Scientist: A phenylalanine on a target loop sits among the hydrophobic side chains of a nanobody. The target is a DUF306 domain-containing protein from Bacteroidota.

Its sequence is: MKRLFLGFVLIIVLQACSKKITTGTVANTKWTLSEWMGQTLPTKEKATLNFGADNQIGGKSFCNSFGGKSTISGNTLKIEEIFGTMMFCESVAQAEKNYTDGLKAVNSFKVVDGKLQLLKDGKVMMVFIKGE

The starting nanobody is: EVQLLESGGGEVQPGGSLRLSCAASGFTISKYFISWYRQAPGKQREWVSVISPNGFTFYAESVKGRFTISRDNAKNTLYLQMSSLRAEDTAVYYCAKLDEEATDLTSTYWGQGTLVTVKP

Predicted complex (target, then binder):
């Protein structure tokens, strides 16, 4: 009986969050990479993308931290001026480069069912779930 | 208590140079991303330069080749050497402490700023 009630409450919360993100901006939101077109997603370290104030972004590129700039107009997105720690982490070195290059290459976004999608020329390249 | 105190601003002719300083206390600057930002009248605050915890430097395209960020860890002090200054560099310049992973931009700690004026 108590377990069925928790399932019902979860459905309500998910619907509210999905509607809010679908109709709102990404400002002050945090995201974790969950699907990556054409790339093997490392399992030990995570890639994240966080949107802050003043057109700032930041996150983890697996073993390194990064920051940068986002420009958003409607669903158009441009990510540029990426900076970060420059540790060499052999197991994820190529994934780190591919992730930051991928972020710079996307040009639009959308939020579908509480997930952030980054697109290049209408093609979904990366899918993120809500982060902490 | 985290404190950031900028200094070295002033008036300069176009093509001139200034060195800004940011004295930090309450934390060790080499453990964090430490940045320069600026805000021109009527504009949003914009990023200028950053030094990473492990010492790598990065620059906004508008200042690349003209500005140099550095730090003195023994003095816990960040610097911005500005050269070839232009009228569009006129702004209040801020030192900022980002979090150690640059992942929570709402925890950025700001200094009071120092005014740089490049005369027309």
């Amino acid at each position: 009986m108590k377990r069925l009630f928790l399932g019902f409450v979860l459905i309500i919360v998910l619907q509210a969050c999905s509607k809010k993100i679908t109709t709102g901006t990404v400002a002050n939101t945090k995201w974790t990479l969950s699907e990556w077109m054409g790339q093997t997603l490392p399992t030990k370290e995570k890639a994240t993308l966080n949107f802050g104030a003043d057109n700032q972004i930041g996150g983890k590129s697996f073993c390194n931290s990064f920051g940068g700039k986002s420009t958003i107009s409607g669903n158009t997105l441009k990510i540029e001026e990426i900076f970060g720690t420059m540790m060499f982490c052999e197991s994820v070195a190529q994934a780190e480069k591919n992730y930051t290059d991928g972020l710079k290459a996307v040009n639009s976004f959308k939020v579908v069912d509480g997930k952030l999608q980054l697109l290049k020329d209408g093609k979904v390249m990366m899918v993120f779930i809500k982060g902490e | 208590e985290v404190q950031l105190l900028e200094s070295g601003g002033g008036e300069v002719q176009p093509g001139g140079s200034l060195r800004l300083s940011c004295a930090a206390s309450g934390f060790t600057i080499s453990k964090y991303f430490i940045s320069w930002y600026r805000q021109a009248p009527g504009k949003q605050r914009e990023w200028v330069s950053v030094i990473s915890p492990n010492g790598f430097t990065f620059y906004a395209e508008s200042v690349k080749g003209r500005f140099t960020i550095s730090r003195d860890n023994a003095k816990n002090t960040l610097y911005l050497q500005m050269s070839s200054l232009r009228a569009e560099d006129t702004a209040v310049y801020y030192c900022a402490k980002l979090d150690e992973e640059a992942t929570d931009l709402t925890s950025t700690y700001w200094g009071q700023g120092t005014l740089v004026t490049v005369k027309p």

How do they meet?

Colleague: Numbering sequentially along each chain, that residue is target Phe83, surrounded by binder Phe33, Trp47, Val50, Phe58 and Leu98. The binder's CDR3 loop runs along the target's strands, pairing backbones with target Gly59. Every structure and outcome here comes from computation, not from measurement.

Scientist: What does N54Y do in CDR2?

Colleague: It is predicted to destabilize the complex. Binder Asn54 rests against target Thr85, and the tyrosine variant cannot be placed reliably. The ring may be too large for that spot.

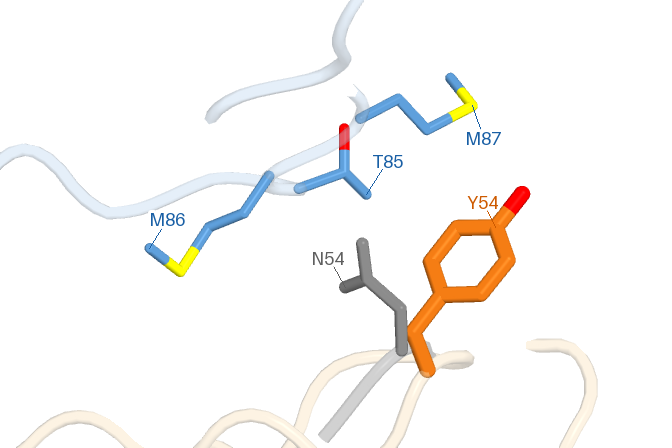
N54Y near target Thr85, Met86 and Met87, with the old side chain gray, the new one orange and target residues blue. In every panel, a dashed line is a polar contact in that particular model; the description keeps to bonds found in a majority of the models.

Scientist: And D104S, in CDR3?

Colleague: The variant is predicted to bind worse. Binder Asp104 forms a salt bridge with target Lys30, which neutral serine cannot do. That is a plausible cause, though the new arrangement is uncertain.

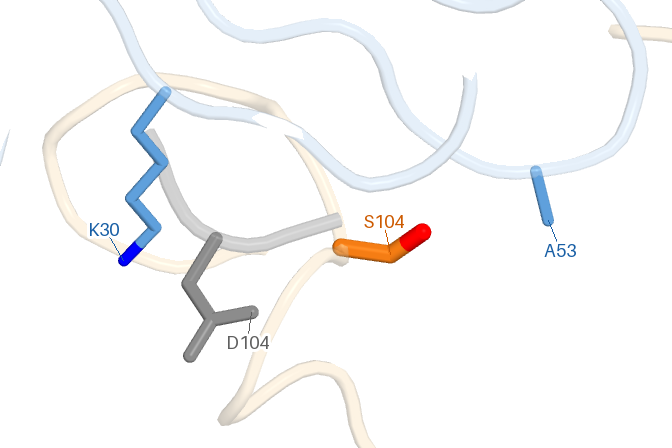
D104S beside target Lys30 and Ala53.

Scientist: What about F58S/A102L, spanning CDR2 and CDR3?

Colleague: The pair is predicted to stabilize the complex, and it becomes the working design. Binder Phe58 lies against target Phe83 and Gly84, whereas serine only grazes Phe83. Binder Leu102 keeps alanine's backbone hydrogen bond to target Gly59 and adds packing against Ser65, Phe66 and Phe83. Leucine plausibly suits that aromatic patch, but neither substitution can take the credit alone.

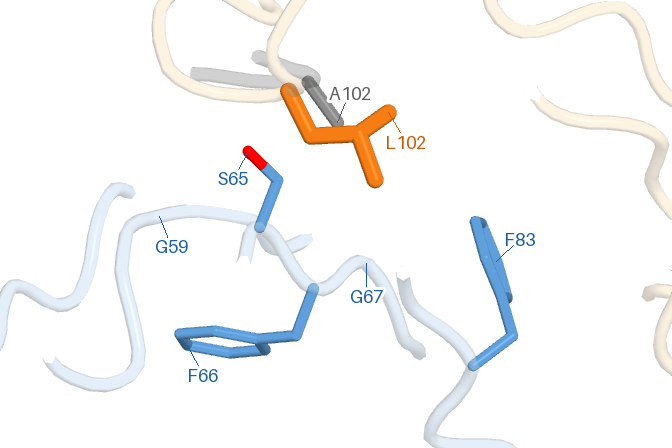
A102L among target Gly59, Ser65, Phe66 and Phe83.

Scientist: How does L102G/T106W, both in CDR3, compare with that?

Colleague: It is predicted to bind far worse. Glycine removes the side chain that reaches target Phe66 and Phe83, while tryptophan replaces a threonine touching target Asn28. No dependable binding mode emerges, and this step alone cannot separate the two effects.

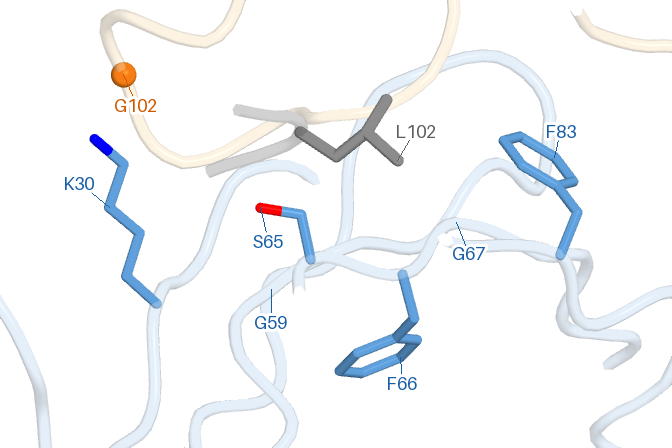
L102G overlaid on the earlier design's pose, near target Gly59, Phe66 and Phe83.

Scientist: What happens with S58W in CDR2?

Colleague: Strong destabilization is predicted. Binder Ser58 just brushes target Phe83, and where tryptophan would sit is unresolved. Crowding is possible, although the starting design accommodates phenylalanine here.

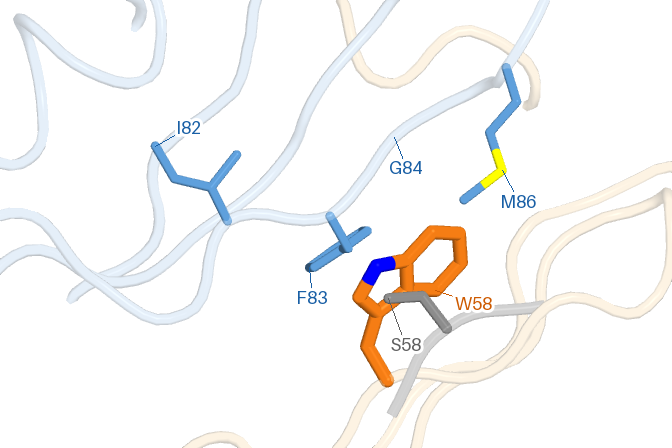
S58W near target Ile82, Phe83, Gly84 and Met86.

Scientist: And the CDR3 neighbors, L105T/T106W?

Colleague: Together they are predicted to destabilize the complex greatly. In the working design, binder Leu105 lies over target Gly52, Gln56 and Ile57, with binder Thr106 against Asn28. A shorter, more polar residue at 105 might cover those strands poorly, but there is no trustworthy geometry to show which substitution matters.

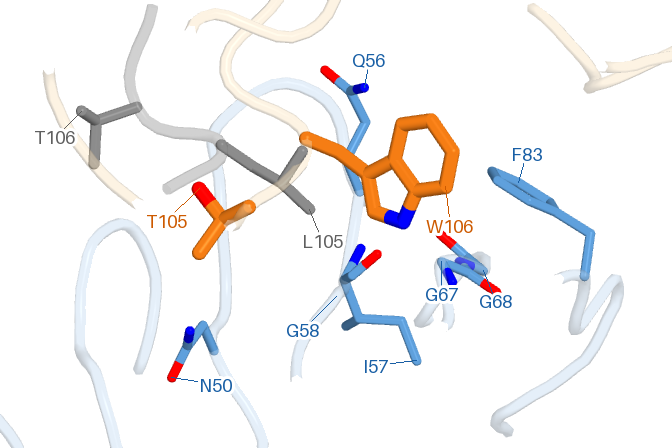
L105T/T106W overlaid on the earlier design's pose, near target Asn50, Gln56, Ile57 and Gly58.

Scientist: What does T106W do by itself?

Colleague: It is predicted to bind far better, and it joins F58S/A102L in the working design. Binder position 106 trades target Asn28 for Gly58, where the lack of a side chain may let a broad ring lie close to the strand. Binder Leu105 shifts from target Gln56 and Ile57 to Asn28 and Lys30, and binder Asp104 regains the Lys30 salt bridge, absent from the previous working design. Binder Phe33 loses its contact with target Ser65. Since tryptophan alone helps, the two earlier losses involving it point to L102G and L105T.

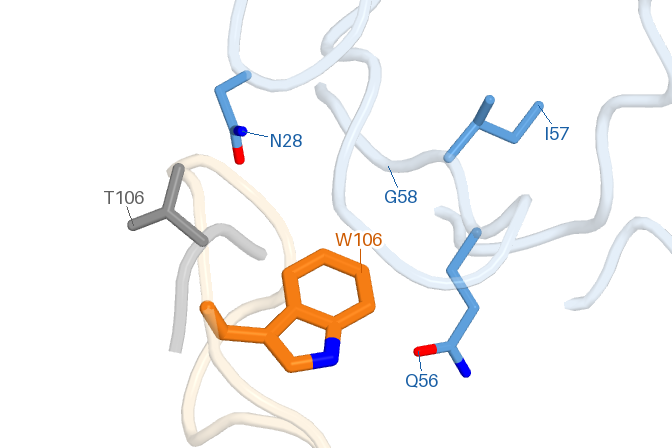
T106W with target Asn28, Gln56, Ile57 and Gly58.

Scientist: With that tryptophan in place, what about L102G/L105T?

Colleague: Predicted binding is much worse. Binder Leu102 meets target Phe66 and Phe83, and Leu105 meets target Asn28 and Lys30. Without the leucines, the nanobody has no clear placement. Glycine can still form backbone hydrogen bonds, so lost side-chain packing or added flexibility seems the likelier cause.

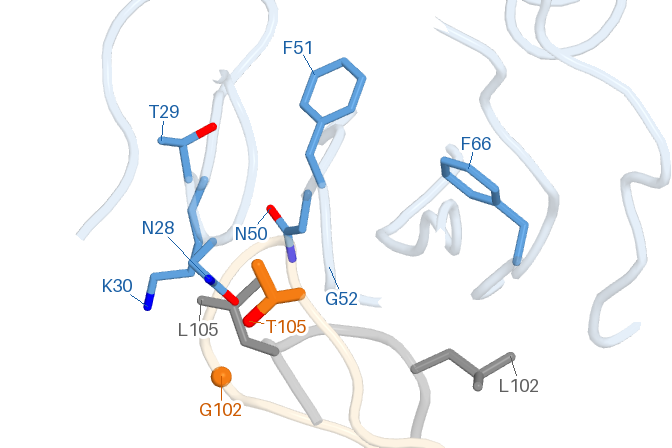
L102G/L105T overlaid on the earlier design's pose, near target Asn28, Lys30 and Phe66.

Scientist: How does T103S fare in CDR3?

Colleague: It is predicted to destabilize the complex markedly. Both residues hydrogen-bond to target Asn50 through the backbone, but only threonine leans on target Lys60. Its extra methyl group may supply useful contact with the lysine's hydrocarbon stem.

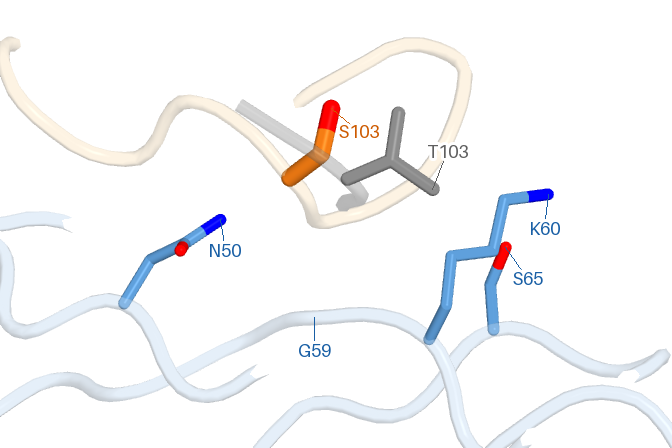
T103S beside target Asn50, Gly59 and Lys60.

Scientist: And L105M in the same loop?

Colleague: That variant is predicted to bind far worse. Methionine keeps leucine's contacts with target Asn28 and Lys30 and adds Thr29, Phe51 and Gly52. The contacts don't explain the loss, and touching more residues need not mean a better fit.

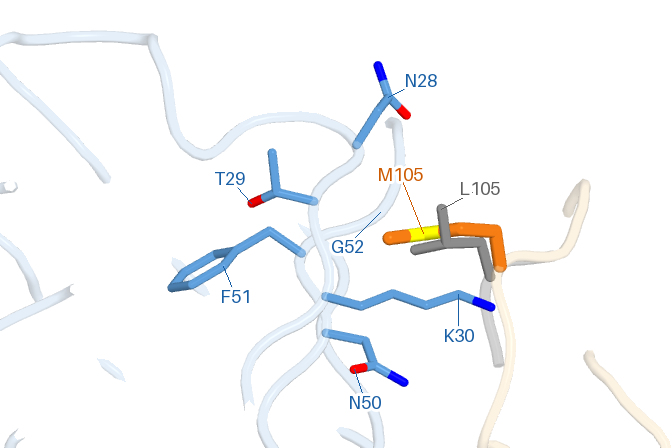
L105M among target Asn28, Thr29, Lys30, Phe51 and Gly52.

Scientist: What about T108Y, further along CDR3?

Colleague: The prediction is a strongly destabilized complex. Binder Thr108 hydrogen-bonds to target Gln56. Tyrosine carries its hydroxyl much farther from the backbone and probably cannot reproduce that bond, though its position is unreliable.

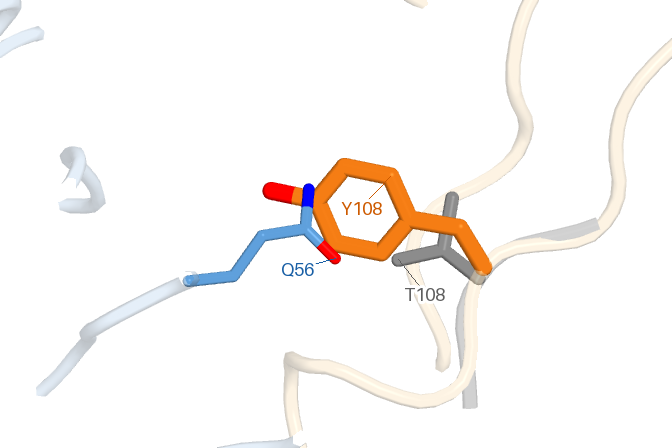
T108Y overlaid on the earlier design's pose, beside target Gln56.

Scientist: Back in CDR2, what does S58I do?

Colleague: It is predicted to bind much worse. Serine's glancing contact with target Phe83 gives way to an ill-defined complex. Taken with the tryptophan result, this suggests that a small polar residue suits the position better than a large hydrophobic one, at least with binder Leu102 present.

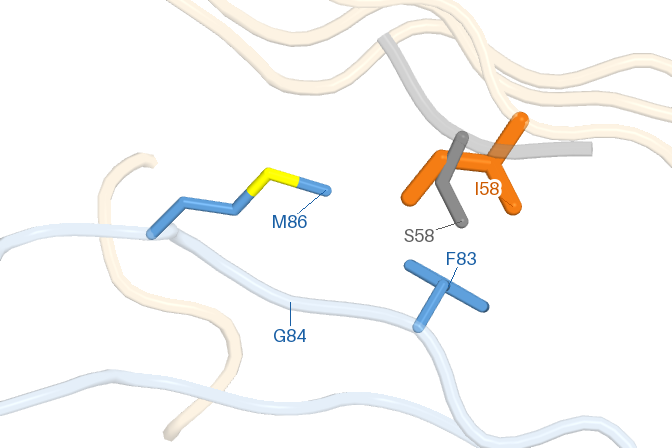
S58I near target Phe83, Gly84 and Met86.

Scientist: And F56T/E101I, across CDR2 and CDR3?

Colleague: This step is predicted to destabilize the complex severely. Binder Phe56 covers target Thr85 and Met86, while binder Glu101 makes a backbone hydrogen bond to target Ser65. Threonine offers less surface, and branched isoleucine could disturb the loop, but with no credible structure either might be responsible.

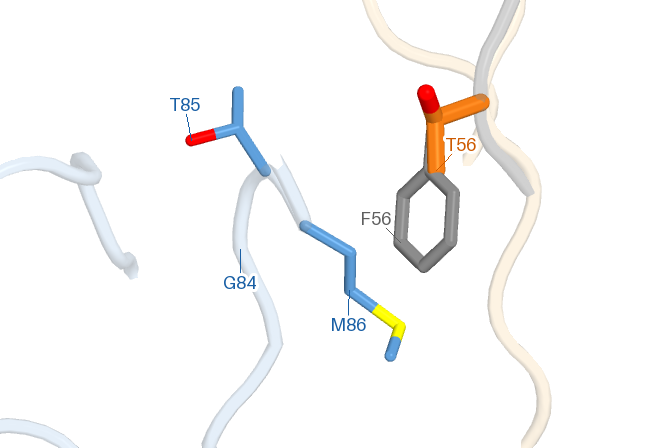
F56T overlaid on the earlier design's pose, near target Gly84, Thr85 and Met86.

Scientist: What comes of T103H in CDR3?

Colleague: Worse binding is predicted. Histidine retains both the backbone bond to target Asn50 and the packing against Lys60. That may be why it costs less than serine, but the contacts don't say why it trails threonine.

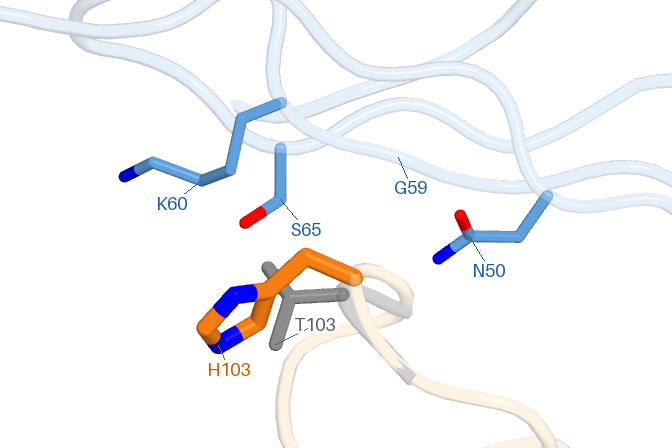
T103H beside target Asn50, Gly59 and Lys60.

Scientist: How about L102S/T108F, also in CDR3?

Colleague: The pair is predicted to bind far worse, and its docking is uncertain. Serine gives up leucine's hydrophobic reach toward target Phe66 and Phe83, and phenylalanine has no hydroxyl to offer target Gln56. Either loss could contribute.

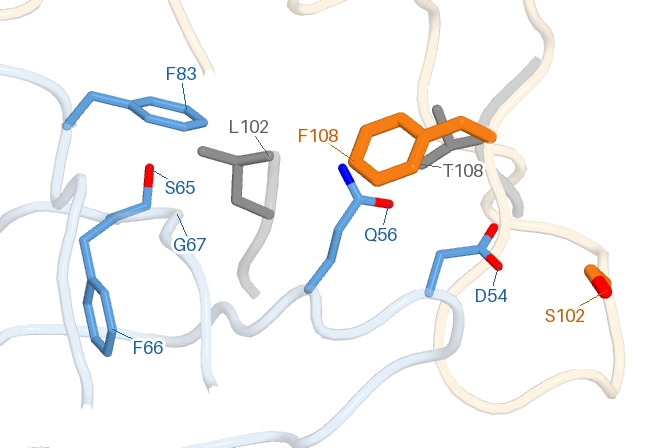
L102S/T108F overlaid on the earlier design's pose, near target Gln56, Phe66 and Phe83.

Scientist: What does E101R do in that loop?

Colleague: It is predicted to destabilize the complex sharply, leaving no well-defined arrangement. Binder Glu101 bonds to target Ser65 through the backbone, which arginine could do in principle, so that contact doesn't explain it. The glutamate side chain may help shape the loop.

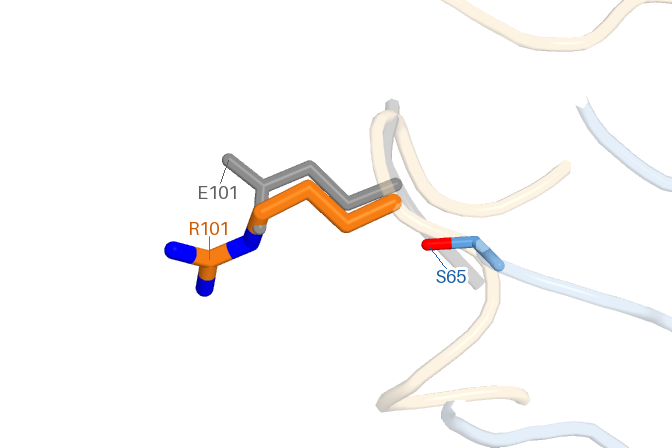
E101R beside target Ser65.

Scientist: And V50E/F56Y in CDR2?

Colleague: Much worse binding is predicted. Binder Val50 touches target Phe83, and binder Phe56 rests on target Thr85 and Met86. Burying a charge against Phe83 would probably be costly, but the variant's geometry is unsettled and the added tyrosine hydroxyl could matter too.

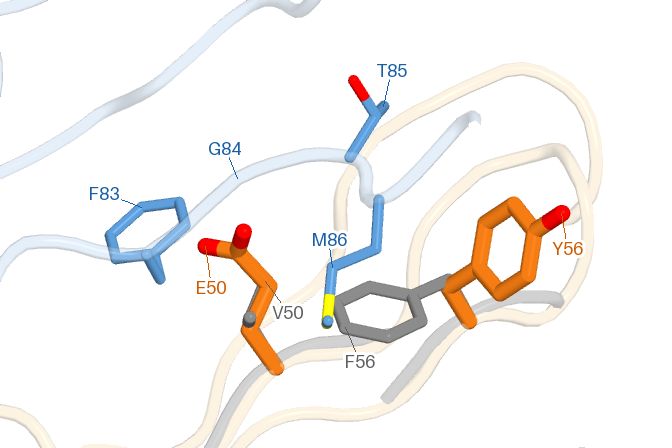
V50E/F56Y overlaid on the earlier design's pose, near target Phe83, Thr85 and Met86.

Scientist: What about D104K in CDR3?

Colleague: It is predicted to destabilize the complex greatly. The salt bridge to target Lys30 disappears, and the new lysine finds no lasting partner. Like charges may repel here, and the loss with serine also fits a preference for an acid.

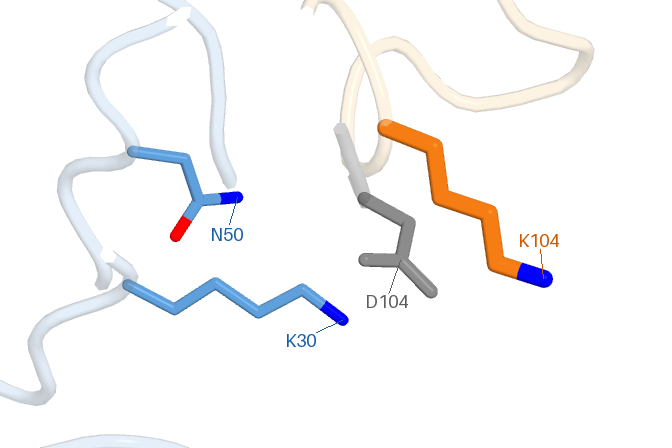
D104K near target Lys30 and Asn50.

Scientist: Which design comes out best overall?

Colleague: The one carrying F58S/A102L/T106W. It is predicted to bind far better than the start, with moderate confidence in the modelled interface.

Its sequence is: EVQLLESGGGEVQPGGSLRLSCAASGFTISKYFISWYRQAPGKQREWVSVISPNGFTSYAESVKGRFTISRDNAKNTLYLQMSSLRAEDTAVYYCAKLDEELTDLWSTYWGQGTLVTVKP

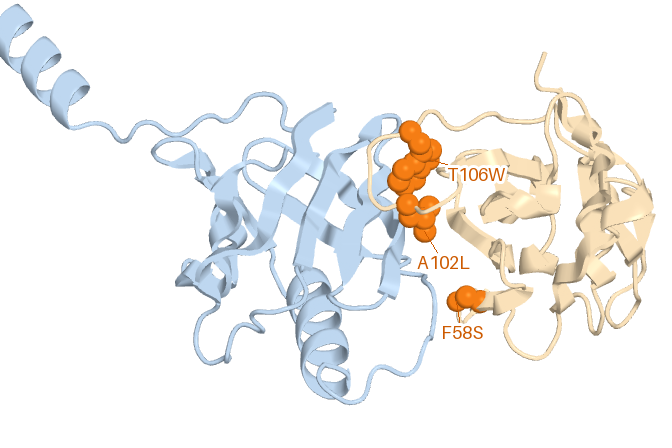
The whole final complex, with the target pale blue, the binder pale orange and the side chains changed by F58S/A102L/T106W as orange spheres.

Scientist: So what does this target want from a binder?

Colleague: The predictions favor a hydrophobic surround for target Phe83, built from binder Trp47, Val50, Leu98 and Leu102, with Phe56 over target Thr85 and Met86 and a small serine at binder position 58. Along the strands, they favor CDR3 backbone bonds to target Ser65, Gly59 and Asn50, supported by particular side chains: threonine at 103 against target Lys60, aspartate at 104 and leucine at 105 beside target Lys30, tryptophan at 106 over target Gly58, and threonine at 108 bonding to target Gln56.

They disfavor shrinking the binder's leucines at 102 and 105, positive charge at 101 or 104, tryptophan or isoleucine at 58, and an aromatic ring at 108. Even conservative substitutions such as T103S and L105M carry large predicted costs, so exact side-chain shape appears to matter along these strands.